# Replacements in an antibody Fv against ribonuclease VapC

The target is ribonuclease VapC: MLNARYLVDKSAFARKSHPDVARVIDPLIATGSLARCGIFELEVFYSARNAEELDNDRRDLSLALPLADTRQDDFERAADYLGLLAKRGLHRSVPIPDLVLAAVAERSGLTVLHYDRDFEALRAVVGLDAEWVMPQGSVP

The starting Fv, numbered sequentially along each chain: VH: EVQLQQSGPELVQPGASVKISCKTSGYSKGFGSRHWVKQSHGKSLEWIGGIYRVTKIKSYKQSFKDKATLTVDKSSSTAYMELNSLTSEDSAVYYCATRYFDYWGQGTLVTVSA VL: DILLTQSPAILSVSPGERVSFSCRASQSIDRDLHWFQQRINGSPRLLIEYAMILRSGIPSRFSGSGSGTDFTLTINSVESEDIADYYCQQSDSVPYTFGSGTKLEIK

Here is the predicted structure of the unmutated complex.
């Protein structure tokens, strides 16, 4: 049974070395409140500089964050998002990983925790439950 | 449907403090962030600050950091803004709004009289 | 702070006319620009999000366009109920800022 309340996006996680971001993320990790999903993990692994860093990231994520599973229904829901965005000419301004992450969050009842304006477009168009880890523009 | 109900008008003396409330109703998802906005007579809207429910982060425009204090009582779905050391320049209508500015309170008139 | 400059300060038009409101940002804000209507004695009302996304319940005669620094709100056929002040607001970065407003009058 998943006890998390938030699903983390790479945009927030990548900034965890910033002290203010750490003050938000660390308590959520400590209480099991922050989940990971497959597409987020792939984005983290893709950014690794070498195989050793990738292996460390895989181990660290599996130990630190509960898993929100991904299902075929999430891809179908992401396609629905894409259709709604396309009606407004926005379908190419939201990366596919963000669409899949958002679908997992919606089905799992989780709030997306991010630092990426792409989730604001999704919120405005499809009503995604999402929150900035820090106010927009307040960290690099 | 989300509705934000603010506390009523305040007539106060210079140097006093006032605490404005903003109660949310009709929201089923454990409602979150609040923004506060000042509108002086005949002037544009000025963002004061916001409090983000999930992260508990408070963000203030620099000119309001020593003027305003934002708090939230989650159990009553009520946000508060306290304005201190009031002067005539603080006389304005004050609005609360939801995170995306999509729902606004009716406004609270604060009048600071000599 | 990001300055939003609205022009003109007052627009005076006849019913049924097309009207456009201008908002310029002091730096690029991508599409993080929103439009509000405020009728006399009313609270601000969100019309357009992210430069071009029309809010549910807002009449289709309203539209928005622009990105970067130059943004436009358009009413393609003005109605008497549109008499109001119109403000732009940016959400690109804190502190969030509003434009000075444009008053719409009907002749």
């Amino acid at each position: 049974m998943l006890n998390a309340r938030y699903l983390v996006d790479k945009s927030a996680f990548a900034r965890k070395s910033h002290p203010d971001v750490a003050r938000v993320i660390d308590p959520l990790i400590a209480t099991g409140s922050l989940a990971r999903c497959g597409i987020f993990e792939l984005e983290v692994f893709y950014s690794a500089r070498n195989a050793e860093e990738l292996d460390n990231d895989r181990r660290d994520l599996s130990l630190a964050l509960p898993l929100a599973d991904t299902r075929q229904d999430d891809f179908e829901r992401a396609a629905d998002y894409l259709g709604l965005l396309a009606k407004r000419g926005l379908h190419r301004s939201v990366p596919i990983p963000d669409l899949v992450l958002a679908a997992v969050a919606e089905r799992s009842g989780l709030t997306v925790l991010h630092y990426d304006r792409d989730f604001e477009a999704l919120r405005a168009v499809v009503g995604l439950d999402a929150e900035w880890v820090m106010p927009q523009g307040s960290v690099p | 449907e989300v509705q934000l109900q603010q506390s009523g008008p305040e007539l106060v003396q210079p140097g006093a403090s006032v605490k404005i409330s903003c109660k949310t109703s009709g929201y089923s998802k454990g409602f979150g962030s609040r923004h506060w906005v000042k509108q002086s007579h005949g002037k544009s809207l000025e963002w004061i600050g916001g409090i983000y429910r999930v992260t508990k982060i408070k963000s203030y425009k620099q000119s309001f950091k020593d003027k305003a204090t934002l708090t939230v009582d989650k159990s009553s779905s009520t946000a508060y803004m306290e304005l201190n050391s009031l002067t005539s320049e603080d006389s304005a209508v004050y609005y609360c709004a939801t995170r995306y500015f999509d729902y606004w309170g009716q406004g609270t008139l604060v009048t600071v009289s000599a | 702070d990001i300055l939003l400059t609205q022009s003109p300060a007052i627009l005076s038009v006849s019913p049924g006319e097309r009207v456009s409101f201008s908002c310029r940002a002091s730096q690029s804000i991508d599409r993080d620009l929103h439009w509000f209507q405020q009728r006399i004695n009313g609270s601000p009302r969100l019309l357009i999000e992210y430069a071009m996304i029309l809010r549910s319940g807002i009449p289709s005669r309203f539209s928005g366009s622009g990105s970067g620094t130059d943004f436009t709100l358009t009413i393609n056929s003005v109605e008497s109920e549109d008499i109001a002040d119109y403000y732009c607001q940016q959400s690109d970065s804190v502190p969030y800022t509003f434009g000075s407003g444009t008053k719409l009058e009907i002749k």

All structures and binding outcomes here are computed predictions, not measurements.

1. According to the structural model, methionine in place of light Val94 increases binding. Both side chains rest against target Pro135 and Ser138, but the pose shifts, and this CDR-L3 position gives up its backbone hydrogen bond with target Gln136. Light Ser91 and Tyr96 now bond to that glutamine, and heavy Tyr52 reaches target Met134, while some packing by heavy Val54 and light Tyr50 disappears. The gain may come from this resettling more than from methionine's own contacts. The variant becomes the reference, the best design so far.

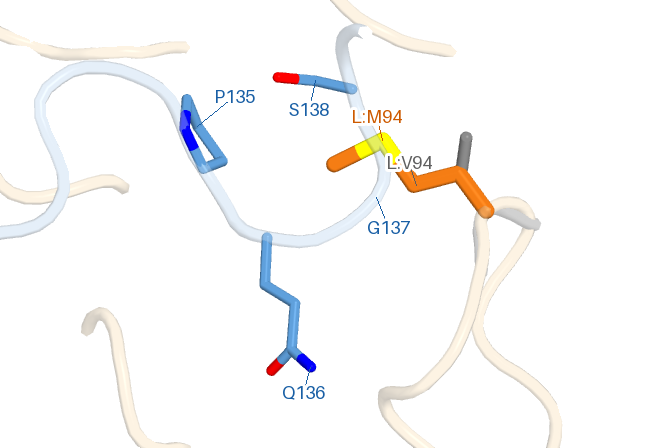
Methionine (orange) in place of light Val94 (gray, old binder overlaid on the new pose), with target Pro135 to Ser138 in blue. Each close-up shows one of several predicted models, with close polar atoms joined by dashes; some don't hold up in repeat predictions, and the text doesn't count them.

2. The predicted affinity conferred by phenylalanine in place of heavy Tyr52 roughly equals that of the reference. The CDR-H2 ring keeps target Pro135 but loses its other packing and its hydrogen bonds to the backbone of target Trp132 and Val133. New contacts from heavy Arg53 and Val54 to target Glu131 may compensate. The reference stands.

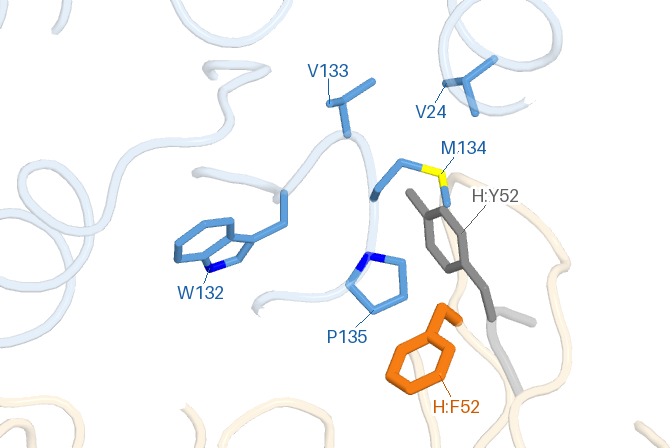
Phenylalanine in place of heavy Tyr52, with target Trp132 to Pro135.

3. With phenylalanine in place of light Tyr50, the interface is predicted to bind worse. The CDR-L2 ring still lies against target Glu120 and adds target Ala124, but without a hydroxyl it cannot hydrogen-bond to the glutamate. That bond appears to matter more than the contacts gained here and elsewhere. Tyrosine stays.

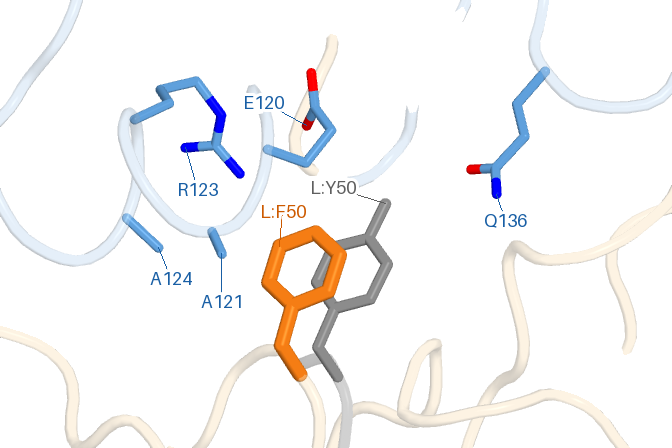
Phenylalanine in place of light Tyr50, with target Glu120 and Ala124.

4. For lysine in place of heavy Arg99 together with proline in place of light Tyr96, the computed result is weaker binding. Lysine preserves the CDR-H3 salt bridge to target Glu131, though not arginine's packing against it. In CDR-L3, proline cannot supply tyrosine's hydrogen bond to the backbone of target Gln136, and light Ser91 also lets go of that residue. Either replacement could be responsible, and neither is kept.

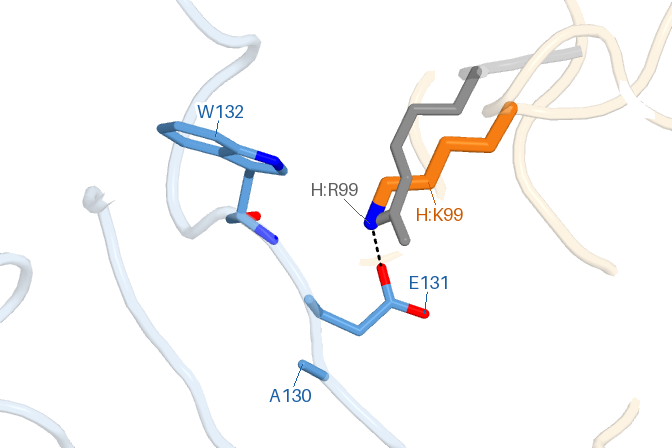
Lysine in place of heavy Arg99, with target Ala130, Glu131 and Trp132.

5. The expected effect on affinity of valine in place of heavy Ile57, with phenylalanine in place of light Tyr50, is detrimental. The shorter CDR-H2 side chain retains target Met134 but no longer reaches target Asp20 and Arg23. Phenylalanine again forfeits the hydrogen bond to target Glu120, a likely cause given variant 3. The reference is unchanged.

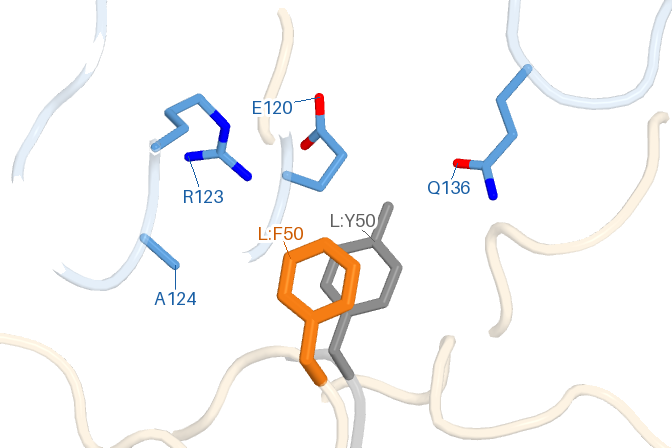
Phenylalanine in place of light Tyr50, with target Glu120, Arg123 and Ala124.

6. The binder with histidine in place of heavy Gly30 and glutamate in place of light Arg31 is predicted to outbind the reference. In CDR-H1, glycine only grazes target Glu131, and histidine finds no lasting partner in this model. In CDR-L1, an arginine that merely brushes target Ser93 gives way to a salt bridge with target Arg117. Reversing the charge near that basic residue plausibly explains the gain, although neither replacement is tested alone. Both enter the reference.

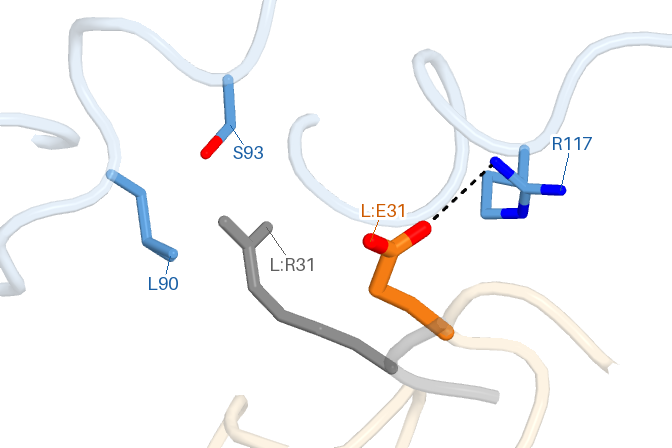
Glutamate in place of light Arg31, with target Leu90, Ser93 and Arg117.

7. In the model, serine in place of light Asp32 decreases binding. Serine maintains the hydrogen bond from CDR-L1 to target Gln136, but loses both the packing and the salt bridge with target Arg117. As no other contact changes, the pairing of opposite charges seems to be what makes aspartate valuable. It is retained.

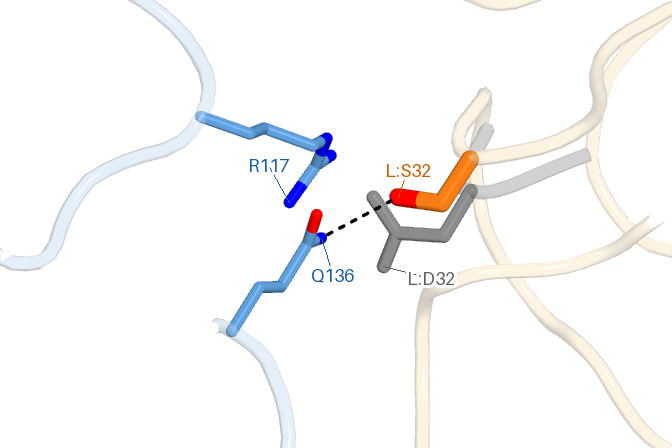
Serine in place of light Asp32, with target Arg117 and Gln136.

8. The modelled affinity conferred by serine in place of heavy Thr55 and valine in place of heavy Ile57 exceeds that of the reference. Heavy position 55 exchanges target Val24 for Met134, which heavy position 57 continues to touch. Smaller side chains may let CDR-H2 fit more closely around the methionine, though their separate contributions are unknown. The gain comes even though heavy Arg53 approaches the like-charged target Arg5 and light Met94 loses a backbone hydrogen bond to target Gly137. Both replacements are carried forward.

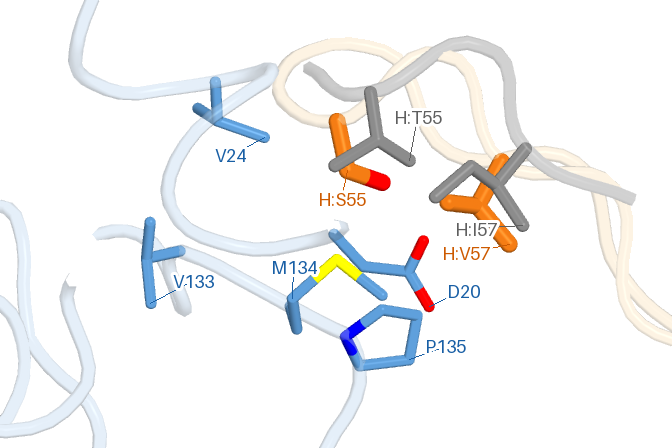
Serine in place of heavy Thr55 and valine in place of heavy Ile57, with target Val24 and Met134.

9. With arginine in place of heavy Tyr100 and tryptophan in place of light Tyr96, the interface is predicted to bind far worse. In CDR-H3, arginine still lies against target Glu120 and Arg123, but it drops the hydrogen bond to the backbone of target Ala130 and brings positive charge beside Arg123. Tryptophan keeps the bond to the backbone of target Gln136 and adds contact with target Pro135. Elsewhere, heavy Arg53 and Val54 leave target Glu131 as heavy Phe31 moves in. Repulsion and rearrangement may both contribute, and the pair is discarded.

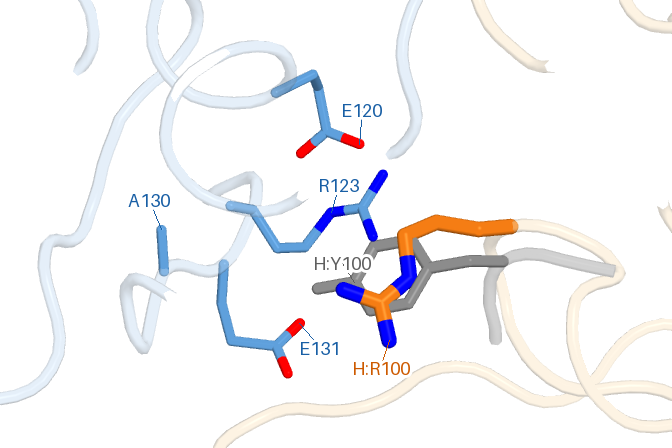
Arginine in place of heavy Tyr100, with target Glu120, Arg123 and Ala130.

10. For arginine in place of heavy Tyr100 with threonine in place of light Ser91, binding is computed to weaken. Threonine preserves serine's hydrogen bond to target Gln136. Arginine again sits near target Arg123 without bonding to target Ala130, and light Tyr50 loses its bond to target Glu120. The contacts point toward the arginine, without proving it responsible. Neither replacement is adopted.

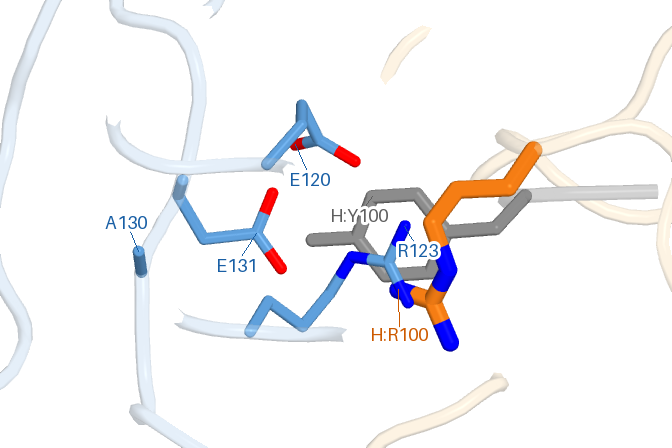
Arginine in place of heavy Tyr100, with target Arg123, Ala130 and Glu131.

11. Phenylalanine in place of heavy Tyr52, now tried on the current reference, has essentially no expected effect on affinity. Either ring rests on target Pro135, which suggests, as in variant 2, that the hydroxyl is dispensable. The reference keeps tyrosine.

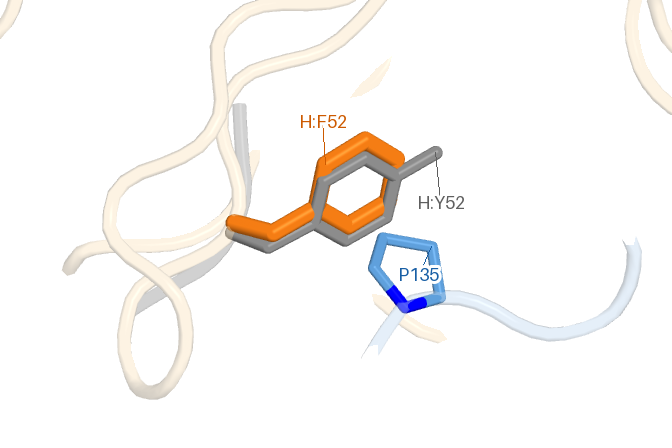
Phenylalanine in place of heavy Tyr52, with target Pro135.

12. The binder with phenylalanine in place of heavy Tyr52 and tryptophan in place of light Tyr96 is predicted to underperform the reference. Their respective contacts, with target Pro135 and the backbone of target Gln136, both survive, so these do not explain the decline. Since phenylalanine alone is about neutral, tryptophan is the likelier cause. Both are set aside.

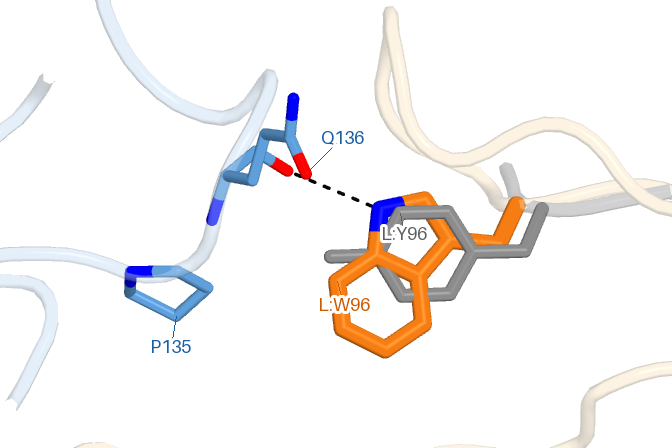
Tryptophan in place of light Tyr96, with target Pro135 and Gln136.

13. According to the model, glutamate in place of light Asp92 with tryptophan in place of light Tyr96 greatly decreases binding. In the reference, the aspartate only skims target Gly137, while the tyrosine bonds to the backbone of target Gln136. The variant cannot be placed reliably on the target, so no new contacts are available to explain the loss. The reference holds.

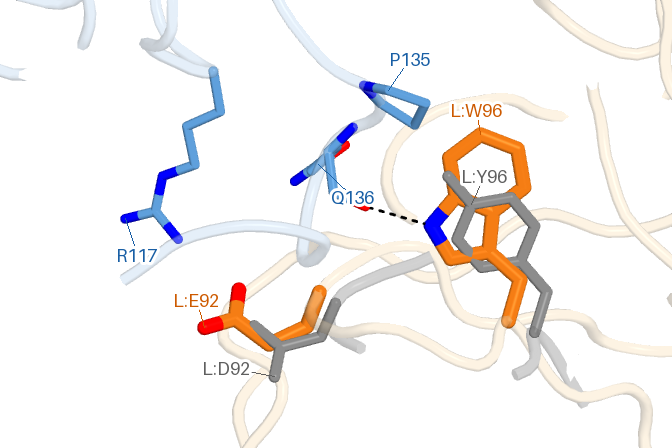
Glutamate in place of light Asp92 and tryptophan in place of light Tyr96, with target Arg117, Pro135 and Gln136.

14. The predicted affinity conferred by tryptophan in place of light Tyr96 alone trails that of the reference by a wide margin. The hydrogen bond to the backbone of target Gln136 persists, and light Met94 and heavy Ser55 gain contacts. As in variant 9, however, heavy Arg53 and Val54 lose target Glu131. The bulkier ring may disturb how the two chains sit on the target, although variant 12 declines without those losses, so they cannot be the whole explanation. Tyrosine remains.

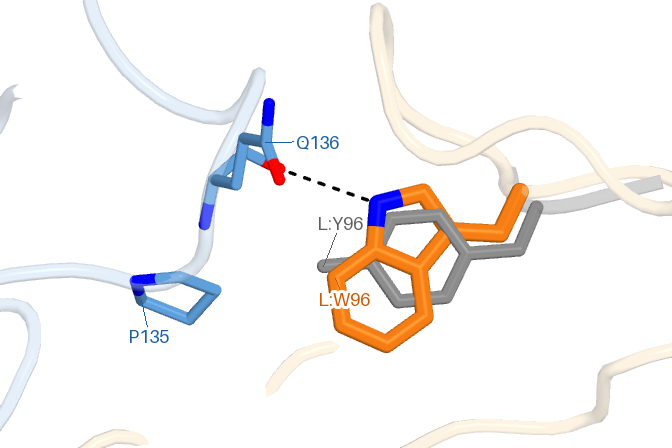
Tryptophan in place of light Tyr96, beside target Pro135 and Gln136.

The best design is variant 8, predicted to bind far better than the starting Fv. It carries heavy His30, Ser55 and Val57 with light Glu31 and Met94.

Its sequence is: VH: EVQLQQSGPELVQPGASVKISCKTSGYSKHFGSRHWVKQSHGKSLEWIGGIYRVSKVKSYKQSFKDKATLTVDKSSSTAYMELNSLTSEDSAVYYCATRYFDYWGQGTLVTVSA VL: DILLTQSPAILSVSPGERVSFSCRASQSIDEDLHWFQQRINGSPRLLIEYAMILRSGIPSRFSGSGSGTDFTLTINSVESEDIADYYCQQSDSMPYTFGSGTKLEIK

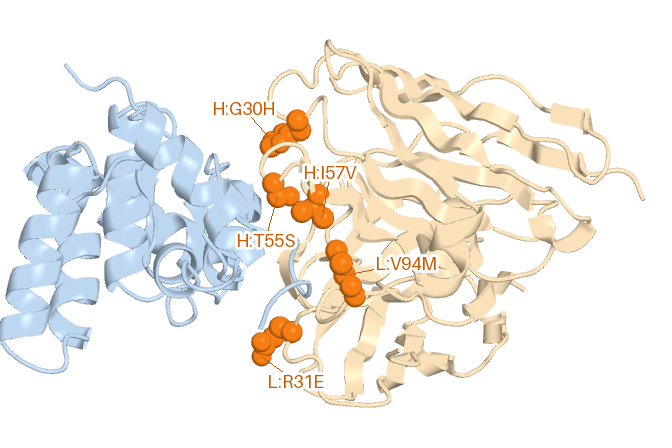
The final complex, with the target pale blue, the binder pale orange and side chains that differ from the start as orange spheres.

On this target, the predictions favor complementary charge. Acidic side chains at light positions 30, 31 and 32 surround target Arg117, light Glu49 pairs with target Arg123, and heavy Arg53 and Arg99 pair with target Glu131, which also hydrogen-bonds to heavy His30 in the final model.

They also favor tyrosines at light 50, light 96 and heavy 100, which bond respectively to target Glu120 and the backbones of target Gln136 and Ala130. Around target Met134 and Pro135, the preferred arrangement is methionine at light 94, compact side chains at heavy 55 and 57 together, and either tyrosine or phenylalanine at heavy 52.

The models argue against removing the hydroxyl at light 50 or the charge at light 32, and against tryptophan at light 96. On the evidence of paired replacements only, they also disfavor arginine at heavy 100, next to target Arg123, and lysine at heavy 99 combined with proline at light 96.